# Side-chain recognition in a minibinder for methylmalonyl-CoA epimerase

The target was a bacterial methylmalonyl-CoA/ethylmalonyl-CoA epimerase: MIKGIGHIGIFVSDIAAAVESLCKTFDLEMPAIKDVPERSMKVAVIPWGGAALELVEDYSKDGSVAHMVKERGSFIHHFCLVSDNIEADIAKLHDKGAQMATPEPVVGLRGKRIAFIKSGILDDVPIELSEP

The starting binder was a helical protein of 87 residues: MKPDELLKFVAENHDNLTEEQFKEFKKFAKEYPNELYQFAEYNPDVLHDFAALSPEVSKALATGKPKKFAKAVVKALRERREERKAQ

Modelled complex:
């Protein structure tokens, strides 16, 4: 069952600065910043009202996320729905005519099983399913 | 060609790559597997095109390991190119 919105995925150029700015402005607790060197990315999760902001910095030289942020500044990339049974929810989505980006869940940036939905539900807005 | 343009082109045109385009992609995938994985991961339609290349690519993708994914994609593209030459 889809339980609700888990996080809003936001791409940023400087995750330490972004975390500091958001947490200072809105009186939020400073999160840990996790380095994921096998992806050349850093991630921070700011819990907020039962959902979260997921900030992602791409520190690779020629990475796609770094390129997008250089052109656009920081922006919201996707939203994530939490599933308590990702295989069952994918099967239900398939019965509704949705296509998943992959035939099975994959290991996401934070080590959780995730699955993106192929475009068409909300134009090109990426929608992610994630295990808790 | 810029990396993002190369990767999108390869995903969308995987059966129509010239030898030069395939060699350029193979070099990129060997040197920058993290960037290849990241591009695919955050572009669901591109991810779908890569995952559809073969079951081995889909299995490698499920591990979340960029080097495994990159190796699987190169292998799948090579096999498809060899199949076209045999026809």
């Amino acid at each position: 069952m889809i339980k609700g919105i888990g996080h809003i995925g936001i791409f940023v150029s400087d995750i330490a600065a972004a975390v500091e700015s958001l947490c200072k402005t809105f009186d939020l607790e400073m999160p840990a910043i996790k380095d994921v060197p096998e992806r050349s990315m850093k991630v921070a999760v700011i819990p907020w009202g039962g959902a979260a902001l997921e900030l992602v910095e791409d520190y690779s030289k020629d990475g796609s996320v770094a390129h997008m942020v250089k052109e656009r500044g920081s922006f919201i990339h996707h939203f994530c729905l939490v599933s308590d049974n990702i295989e069952a929810d994918i099967a239900k989505l398939h019965d509704k005519g949705a296509q998943m980006a992959t035939p099975e869940p994959v290991v996401g940036l934070r080590g959780k099983r995730i699955a993106f939905i192929k475009s068409g539900i909300l134009d090109d807005v990426p929608i992610e399913l994630s295990e808790p | 060609m810029k990396p993002d343009e190369l990767l999108k082109f390869v995903a969308e045109n995987h059966d129509n790559l010239t030898e030069e385009q395939f060699k350029e992609f193979k070099k990129f995938a060997k040197e920058y597997p993290n960037e290849l994985y990241q591009f695919a991961e955050y572009n669901p339609d591109v991810l779908h095109d890569f995952a559809a290349l073969s079951p081995e690519v889909s299995k490698a993708l499920a591990t979340g390991k960029p080097k495994k994914f990159a190796k699987a994609v190169v292998k799948a593209l090579r096999e498809r190119r060899e199949e076209r030459k045999a026809q």

The site spanned several strands and loops of the target. Binder helix 3 lay against target Arg39, Met41 and the stretch from Asp58 to Val65, while helix 1 reached target Ser64. Helices 4 and 5 covered the target loop around Ala101 and Thr102, with helix 4 extending to target Phe116, Lys118 and Ser119.

All structures and binding effects described here were computed, and none was measured. Each candidate was made by mutating the best binder so far, called the parent sequence, and was compared with it.

## Leu47 to Arg and Lys59 to Phe

Mutating Leu47 to Arg and Lys59 to Phe weakened predicted binding. Leu47, in helix 4, had rested against target Ala101 and Thr102, while Lys59, in helix 5, had no lasting partner. A long cation may suit those small, uncharged residues poorly, but the candidate could not be placed reliably, and the pair was dropped.

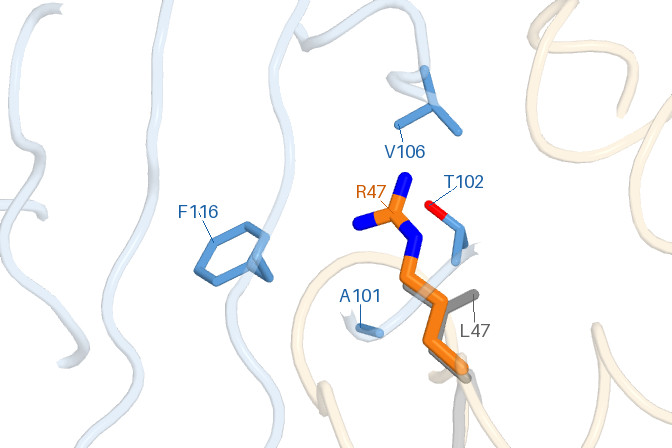
Leu47 to Arg beside target Ala101, Thr102, Val106 and Phe116, with the old side chain gray, the new one orange and target residues blue. In every panel, a dashed line is a polar contact in that particular model; the text goes by what most predictions agree on, which may be fewer bonds.

## Gln38 to Glu and Glu41 to Lys

With Gln38 changed to Glu and Glu41 to Lys in helix 3, the candidate scored below the parent sequence. Gln38 had hydrogen-bonded to target Asp58 and the backbone of Ser64 and Val65, and Glu41 had formed a salt bridge with target Arg39. The new binding mode was uncertain, but both mutations would bring like charges together. Neither was kept.

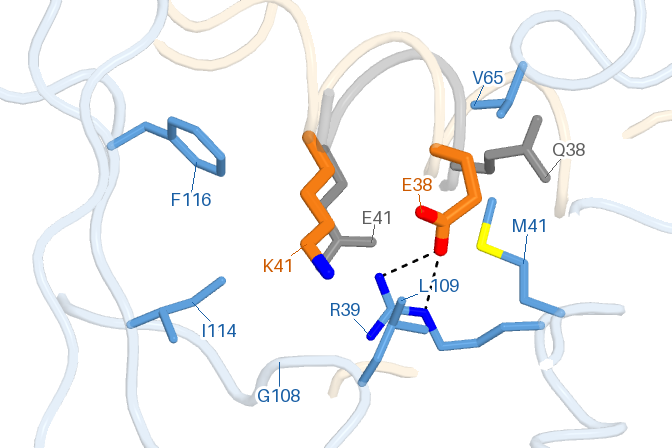
Gln38 to Glu and Glu41 to Lys, with target residues including Arg39, Met41 and Val65.

## Ala51 to Gln

The modelled interaction got weaker when Ala51 became Gln. This helix 4 alanine had only grazed target Ala101, Thr102 and Pro103. A longer side chain may have crowded that loop, although no dependable complex emerged to show it. Alanine stayed.

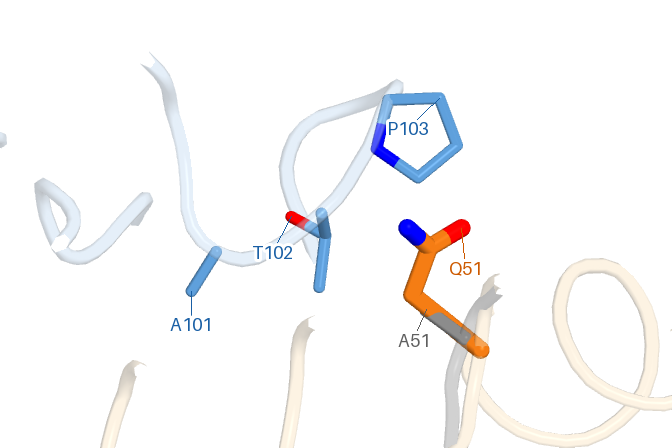
Ala51 to Gln near target Ala101, Thr102 and Pro103.

## Tyr37 to Glu and Asp45 to Asn

Changing Tyr37 to Glu and Asp45 to Asn gave weaker predicted binding and was not pursued. Tyr37, in helix 3, had lain against target Arg39. Asp45, in helix 4, had paired with target Lys118 and hydrogen-bonded to Ser119, though it also sat near target Asp124. Losing the ring or the carboxylate could have mattered, but the new arrangement was unresolved.

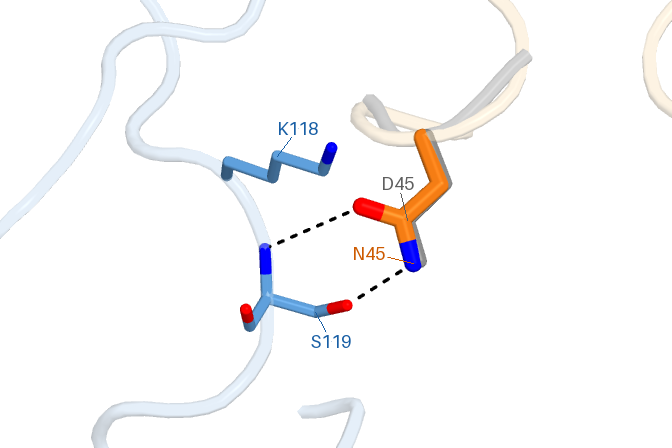
Asp45 to Asn beside target Lys118 and Ser119.

## Gln38 to His and Tyr42 to Phe

The candidate carrying Gln38 to His and Tyr42 to Phe scored about level with the parent sequence, which was retained. Tyr42, in helix 3, had contacted target Phe11, Met41, Val65 and His77. Phe preserves the ring, and His can still form hydrogen bonds, but without a trustworthy placement there was no telling whether the old contacts survived.

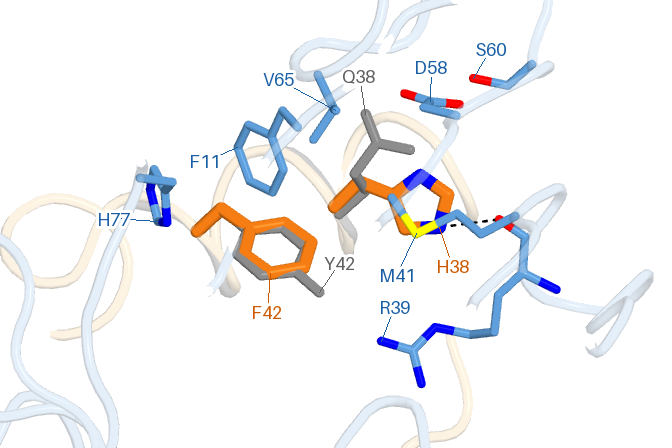
Gln38 to His and Tyr42 to Phe among target residues including Phe11, Met41, Asp58, Val65 and His77.

## Asp4 to Trp

Replacing Asp4 with Trp strengthened predicted binding. In helix 1, the aspartate had touched and hydrogen-bonded to target Ser64. Tryptophan gave up that bond but lay against both Ser64 and His67, suggesting that a broad ring covered this surface better. Binder Pro66 also gained contact with target Arg39. This candidate became the parent sequence.

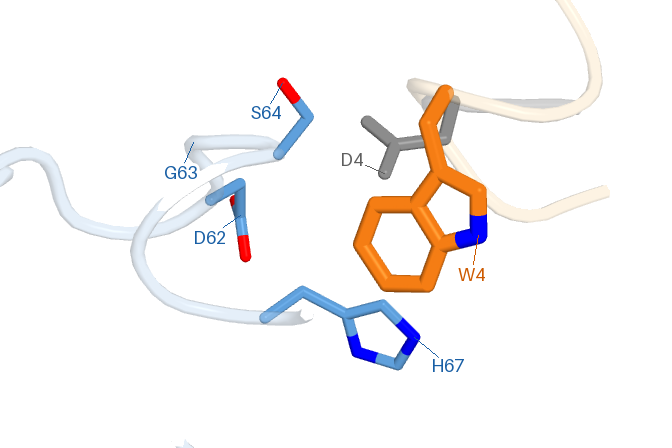
Asp4 to Trp beside target Asp62, Gly63, Ser64 and His67.

## Tyr32 to Phe and Leu47 to Gln

Mutating Tyr32 to Phe and Leu47 to Gln made the modelled interaction much stronger. Tyr32, in a loop, had just brushed target Asp62, whereas Phe settled against target Lys61, perhaps favoring its hydrocarbon stem. Gln47 kept leucine's contacts with target Ala101 and Thr102, offering a neutral amide beside a partly polar loop.

Elsewhere, binder Ala62 gained contact with target Val106 and binder Gln38 with target Gly63, while binder Ala51 lost target Thr102. Both mutations were carried forward, their contributions unseparated.

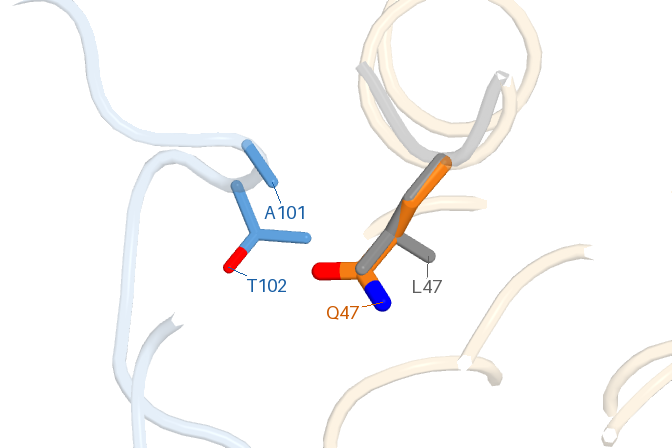
Leu47 to Gln against target Ala101 and Thr102.

## Asp45 to Ala and Ala62 to Thr

Predicted binding was far weaker after Asp45 became Ala and Ala62 became Thr. Alanine could not reproduce the side-chain hydrogen bonding of Asp45 to target Ser119. Ala62, in helix 5, had sat against target Glu104 and Val106, its backbone bonded to that of Val107, so a branched residue may have crowded it. The candidate had no well-defined binding mode and was discarded.

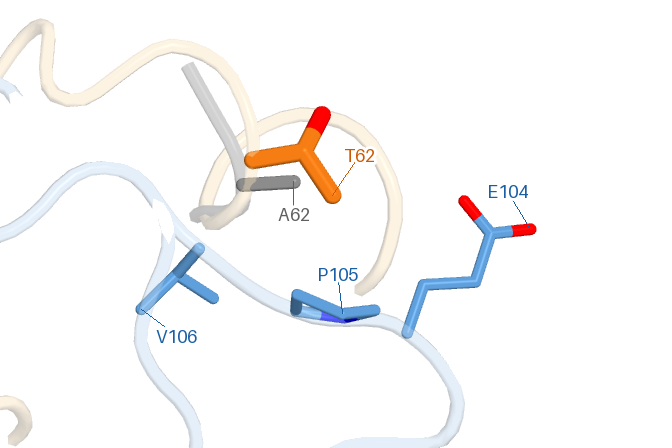
Ala62 to Thr near target Glu104, Pro105 and Val106.

## Pro3 to Lys and Thr63 to Tyr

The combination of Pro3 to Lys and Thr63 to Tyr scored far below the parent sequence. Lys3, in helix 1, kept proline's contact with target Asp62 and added a salt bridge. Tyr63, in helix 5, only skimmed target Val107, as threonine had. However, binder Asn34 and Pro66 stopped resting on target Arg39, and binder Ala62 lost target Val106. These losses may have outweighed the ion pair, and the mutations were set aside.

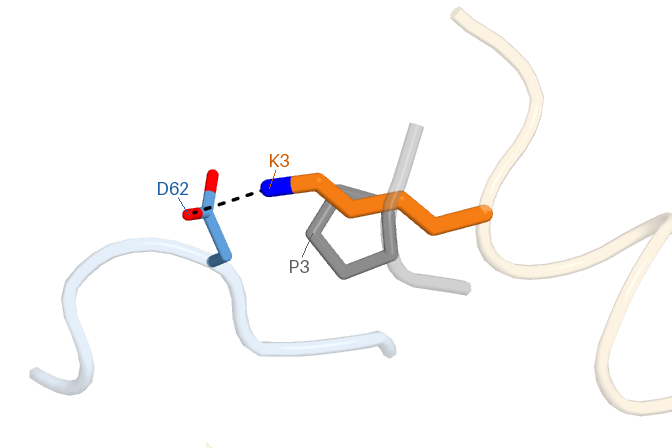
Pro3 to Lys beside target Asp62.

## Gln47 to Arg and Lys59 to Leu

When Gln47 was changed to Arg and Lys59 to Leu, the modelled interaction weakened sharply. Gln47 had contacted target Ala101 and Thr102, and Lys59 had lightly touched target Glu104. No reliable complex was obtained, and the parent sequence stood. Arg47 had now accompanied two declines, but both candidates also lacked Lys59, so either change could have been responsible.

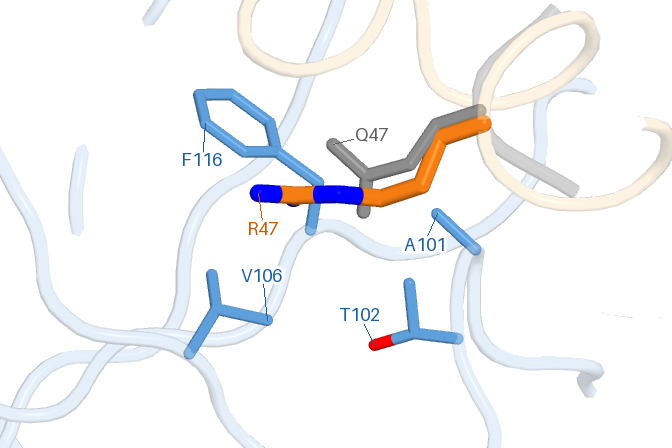
Gln47 to Arg near target Ala101, Thr102, Val106 and Phe116.

## Glu35 to Gly and Gln38 to Asn

Shortening Glu35 to Gly and Gln38 to Asn gave stronger predicted binding. Glu35, in helix 3, had lain against target Ser60, Asp62 and Gly63 and bonded to the backbone of Lys61. Glycine kept only faint contact but removed a negative charge near Asp62. Asn38 stayed against target Met41, trading glutamine's hydrogen bonds to target Asp58, Ser64 and Val65 for bonds to the side chain and backbone of Arg39.

Binder Phe28 and Phe32 gained contact with target Asp62, and binder Glu41 with target Phe116. Binder Pro3 lost target Asp62, and binder Gly64 its bond to target Arg39. The smaller residues may have let the surfaces settle differently, and both were adopted.

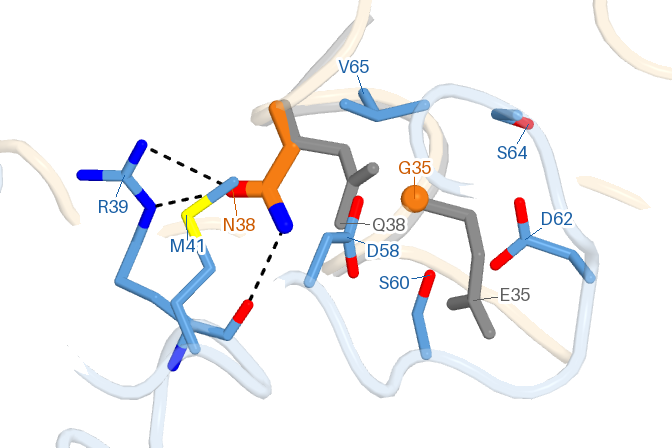
Glu35 to Gly and Gln38 to Asn, with target residues including Arg39, Met41, Asp58, Ser60 and Asp62.

## Leu61 to Val

Mutating Leu61 to Val left predicted binding essentially unchanged. Both helix 5 side chains rested on target Thr102, suggesting that the smaller one sufficed. The parent sequence kept leucine.

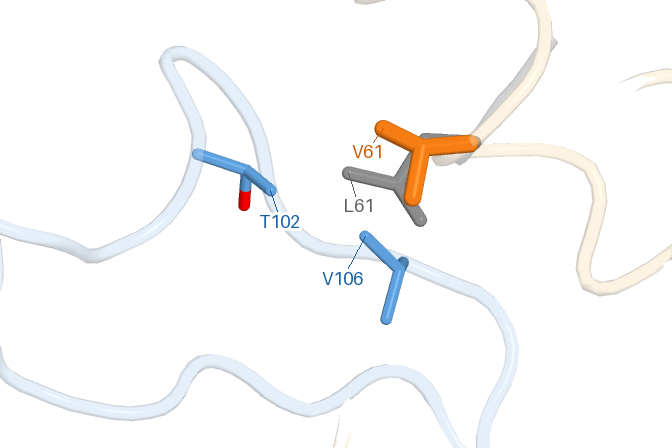
Leu61 to Val beside target Thr102 and Val106.

## Asn34 to His and Tyr37 to Ile

With Asn34 changed to His and Tyr37 to Ile, the candidate scored below the parent sequence and was dropped. Asn34, in helix 3, had hydrogen-bonded to target Ser40 and the backbone of Pro37 and Glu38. Histidine touched target Arg39 and Ser40 but made none of those bonds, a plausible cost. Ile37 still contacted target Arg39, while binder Glu41 and Tyr42 both lost target Phe116.

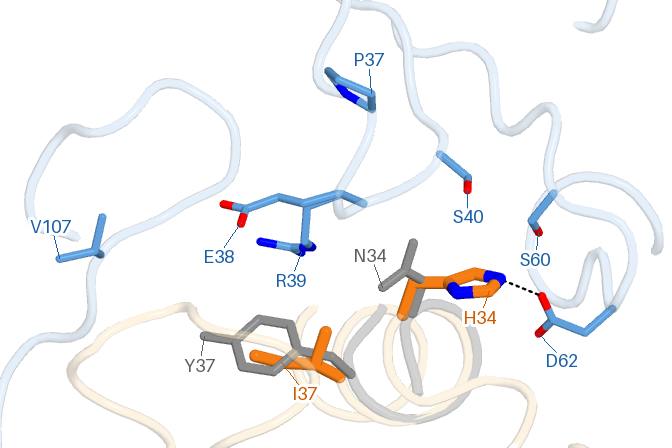
Asn34 to His and Tyr37 to Ile, with target residues including Pro37, Glu38, Arg39 and Ser40.

## Trp4 to Asp and Asn38 to Thr

Returning Trp4 to Asp while changing Asn38 to Thr made predicted binding much weaker. Asp4 touched target Ser64 but not His67, and Thr38 kept target Met41 but lost both bonds to Arg39. Binder Tyr42 gained target Val65, whereas binder Phe28 lost target Asp62 and binder Glu41 lost target Phe116. The result agreed with the earlier preference for Trp4, though the missing amide may have contributed. Neither mutation was kept.

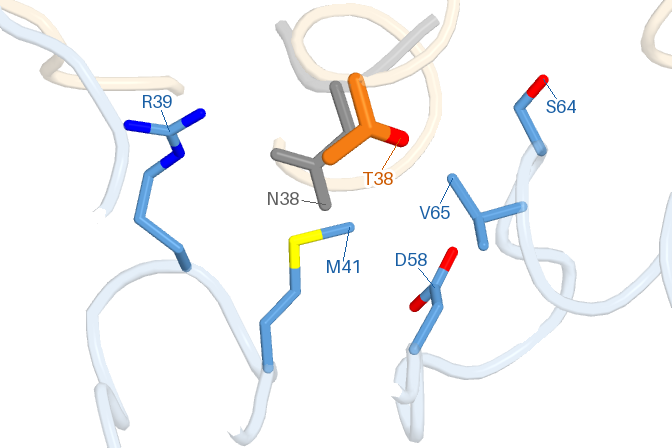
Asn38 to Thr near target Arg39, Met41, Asp58, Ser64 and Val65.

## Asp49 to Asn

The modelled interaction was about the same after Asp49 became Asn. Neither residue made a lasting target contact from helix 4. Neighboring binder His48 gained hydrogen bonds to the backbone of target Met100 and Ala101 without evident benefit, and aspartate remained.

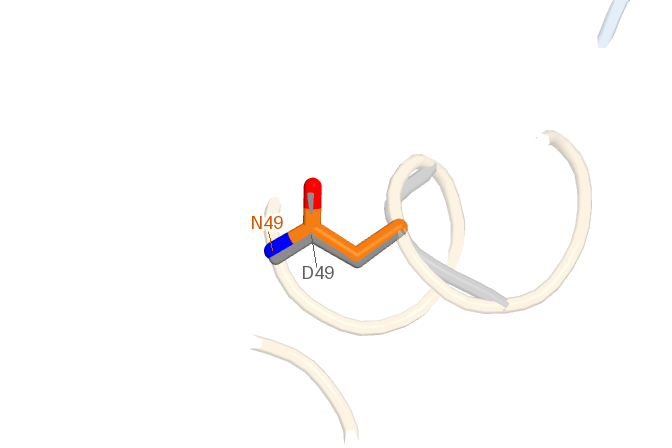
Asp49 to Asn, with no target residue close enough to be drawn.

## Leu61 to Val and Lys85 to Ala

Combining Leu61 to Val with Lys85 to Ala scored above the parent sequence. Val61 again rested on target Thr102, and binder Asn38 gained a hydrogen bond to target Asp58. Since Val61 alone had made little difference, the gain seemed to depend on Ala85, alone or in combination. Position 85, in helix 6, had no steady target partner before or after, so its contacts offered no explanation. Both mutations were retained.

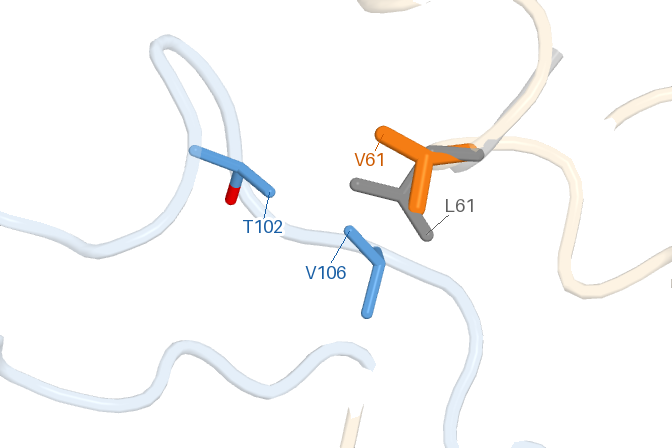
Leu61 to Val next to target Thr102 and Val106.

## Phe32 to Met and Ser58 to Asp

Changing Phe32 to Met and Ser58 to Asp greatly weakened predicted binding. Methionine kept contact with target Asp62 but lost Lys61. Asp58, in binder helix 5, touched target Pro103 as serine had, placing a charge against a nonpolar ring. Either change could have been costly.

Binder Lys2 gained a salt bridge with target Glu71, but binder Trp4 lost target Gly63, binder Asn34 its bond to target Pro37, and binder Ala62 its contact with target Val106. The parent sequence was kept.

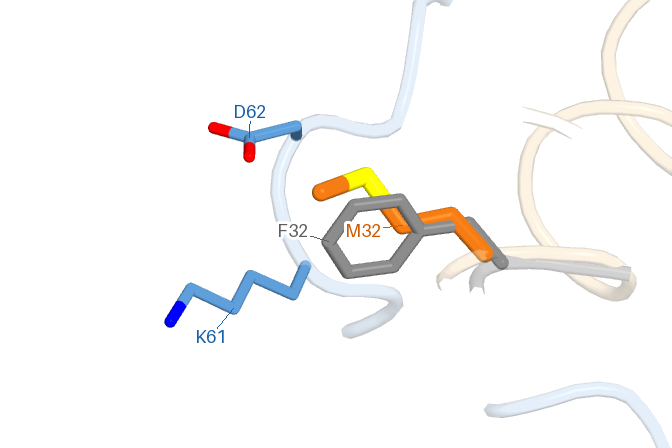
Phe32 to Met beside target Lys61 and Asp62.

## The resulting design

The best design carried Asp4 to Trp, Tyr32 to Phe, Glu35 to Gly, Gln38 to Asn, Leu47 to Gln, Leu61 to Val and Lys85 to Ala. Its interface was modelled with confidence, and its predicted binding was far stronger than at the start.

Its sequence was: MKPWELLKFVAENHDNLTEEQFKEFKKFAKEFPNGLYNFAEYNPDVQHDFAALSPEVSKAVATGKPKKFAKAVVKALRERREERAAQ

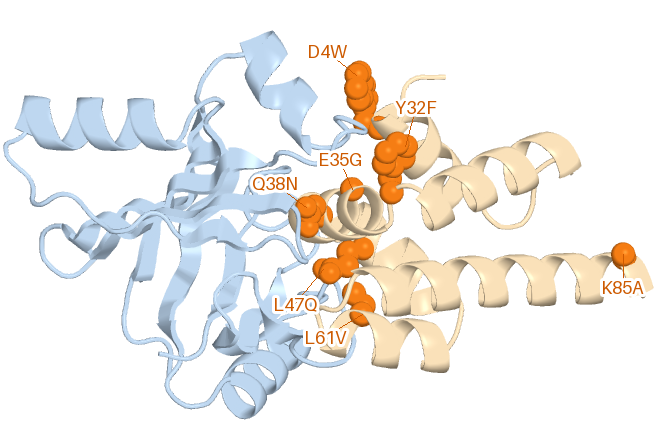
The whole final complex, with the target pale blue, the binder pale orange and side chains that differ from the start as orange spheres.

## What the target asks of a binder

The predictions favored aromatic cover along target residues 61 to 67, supplied by binder Trp4, Phe28, Phe32 and Phe39, with glycine at binder position 35. Around target Arg39, they favored short amides at binder positions 34 and 38 for hydrogen bonding, alongside the ring of Tyr37 and the negative charge of Glu41. Binder Tyr42 and Pro44 covered the largely nonpolar patch around target Phe11, Met41, Phe116 and Pro126.

Along target residues 101 to 107, the favored side chains were uncharged and mostly small: binder Gln47, Ala51, Ser58, Val61 and Ala62. Binder His48 and Ala62 added backbone hydrogen bonds there, while binder Asp45 bonded to target Ser119.

The predictions argued against enlarging binder Ala51 to Gln or returning Trp4 to Asp. With less certainty, because the mutations came in pairs, they also disfavored like charges facing target Arg39 or Asp58, a charge at binder position 47 or 58, a branched residue at 62, and removal of the Asp45 carboxylate. New salt bridges did not raise predicted binding when established contacts were lost along with them.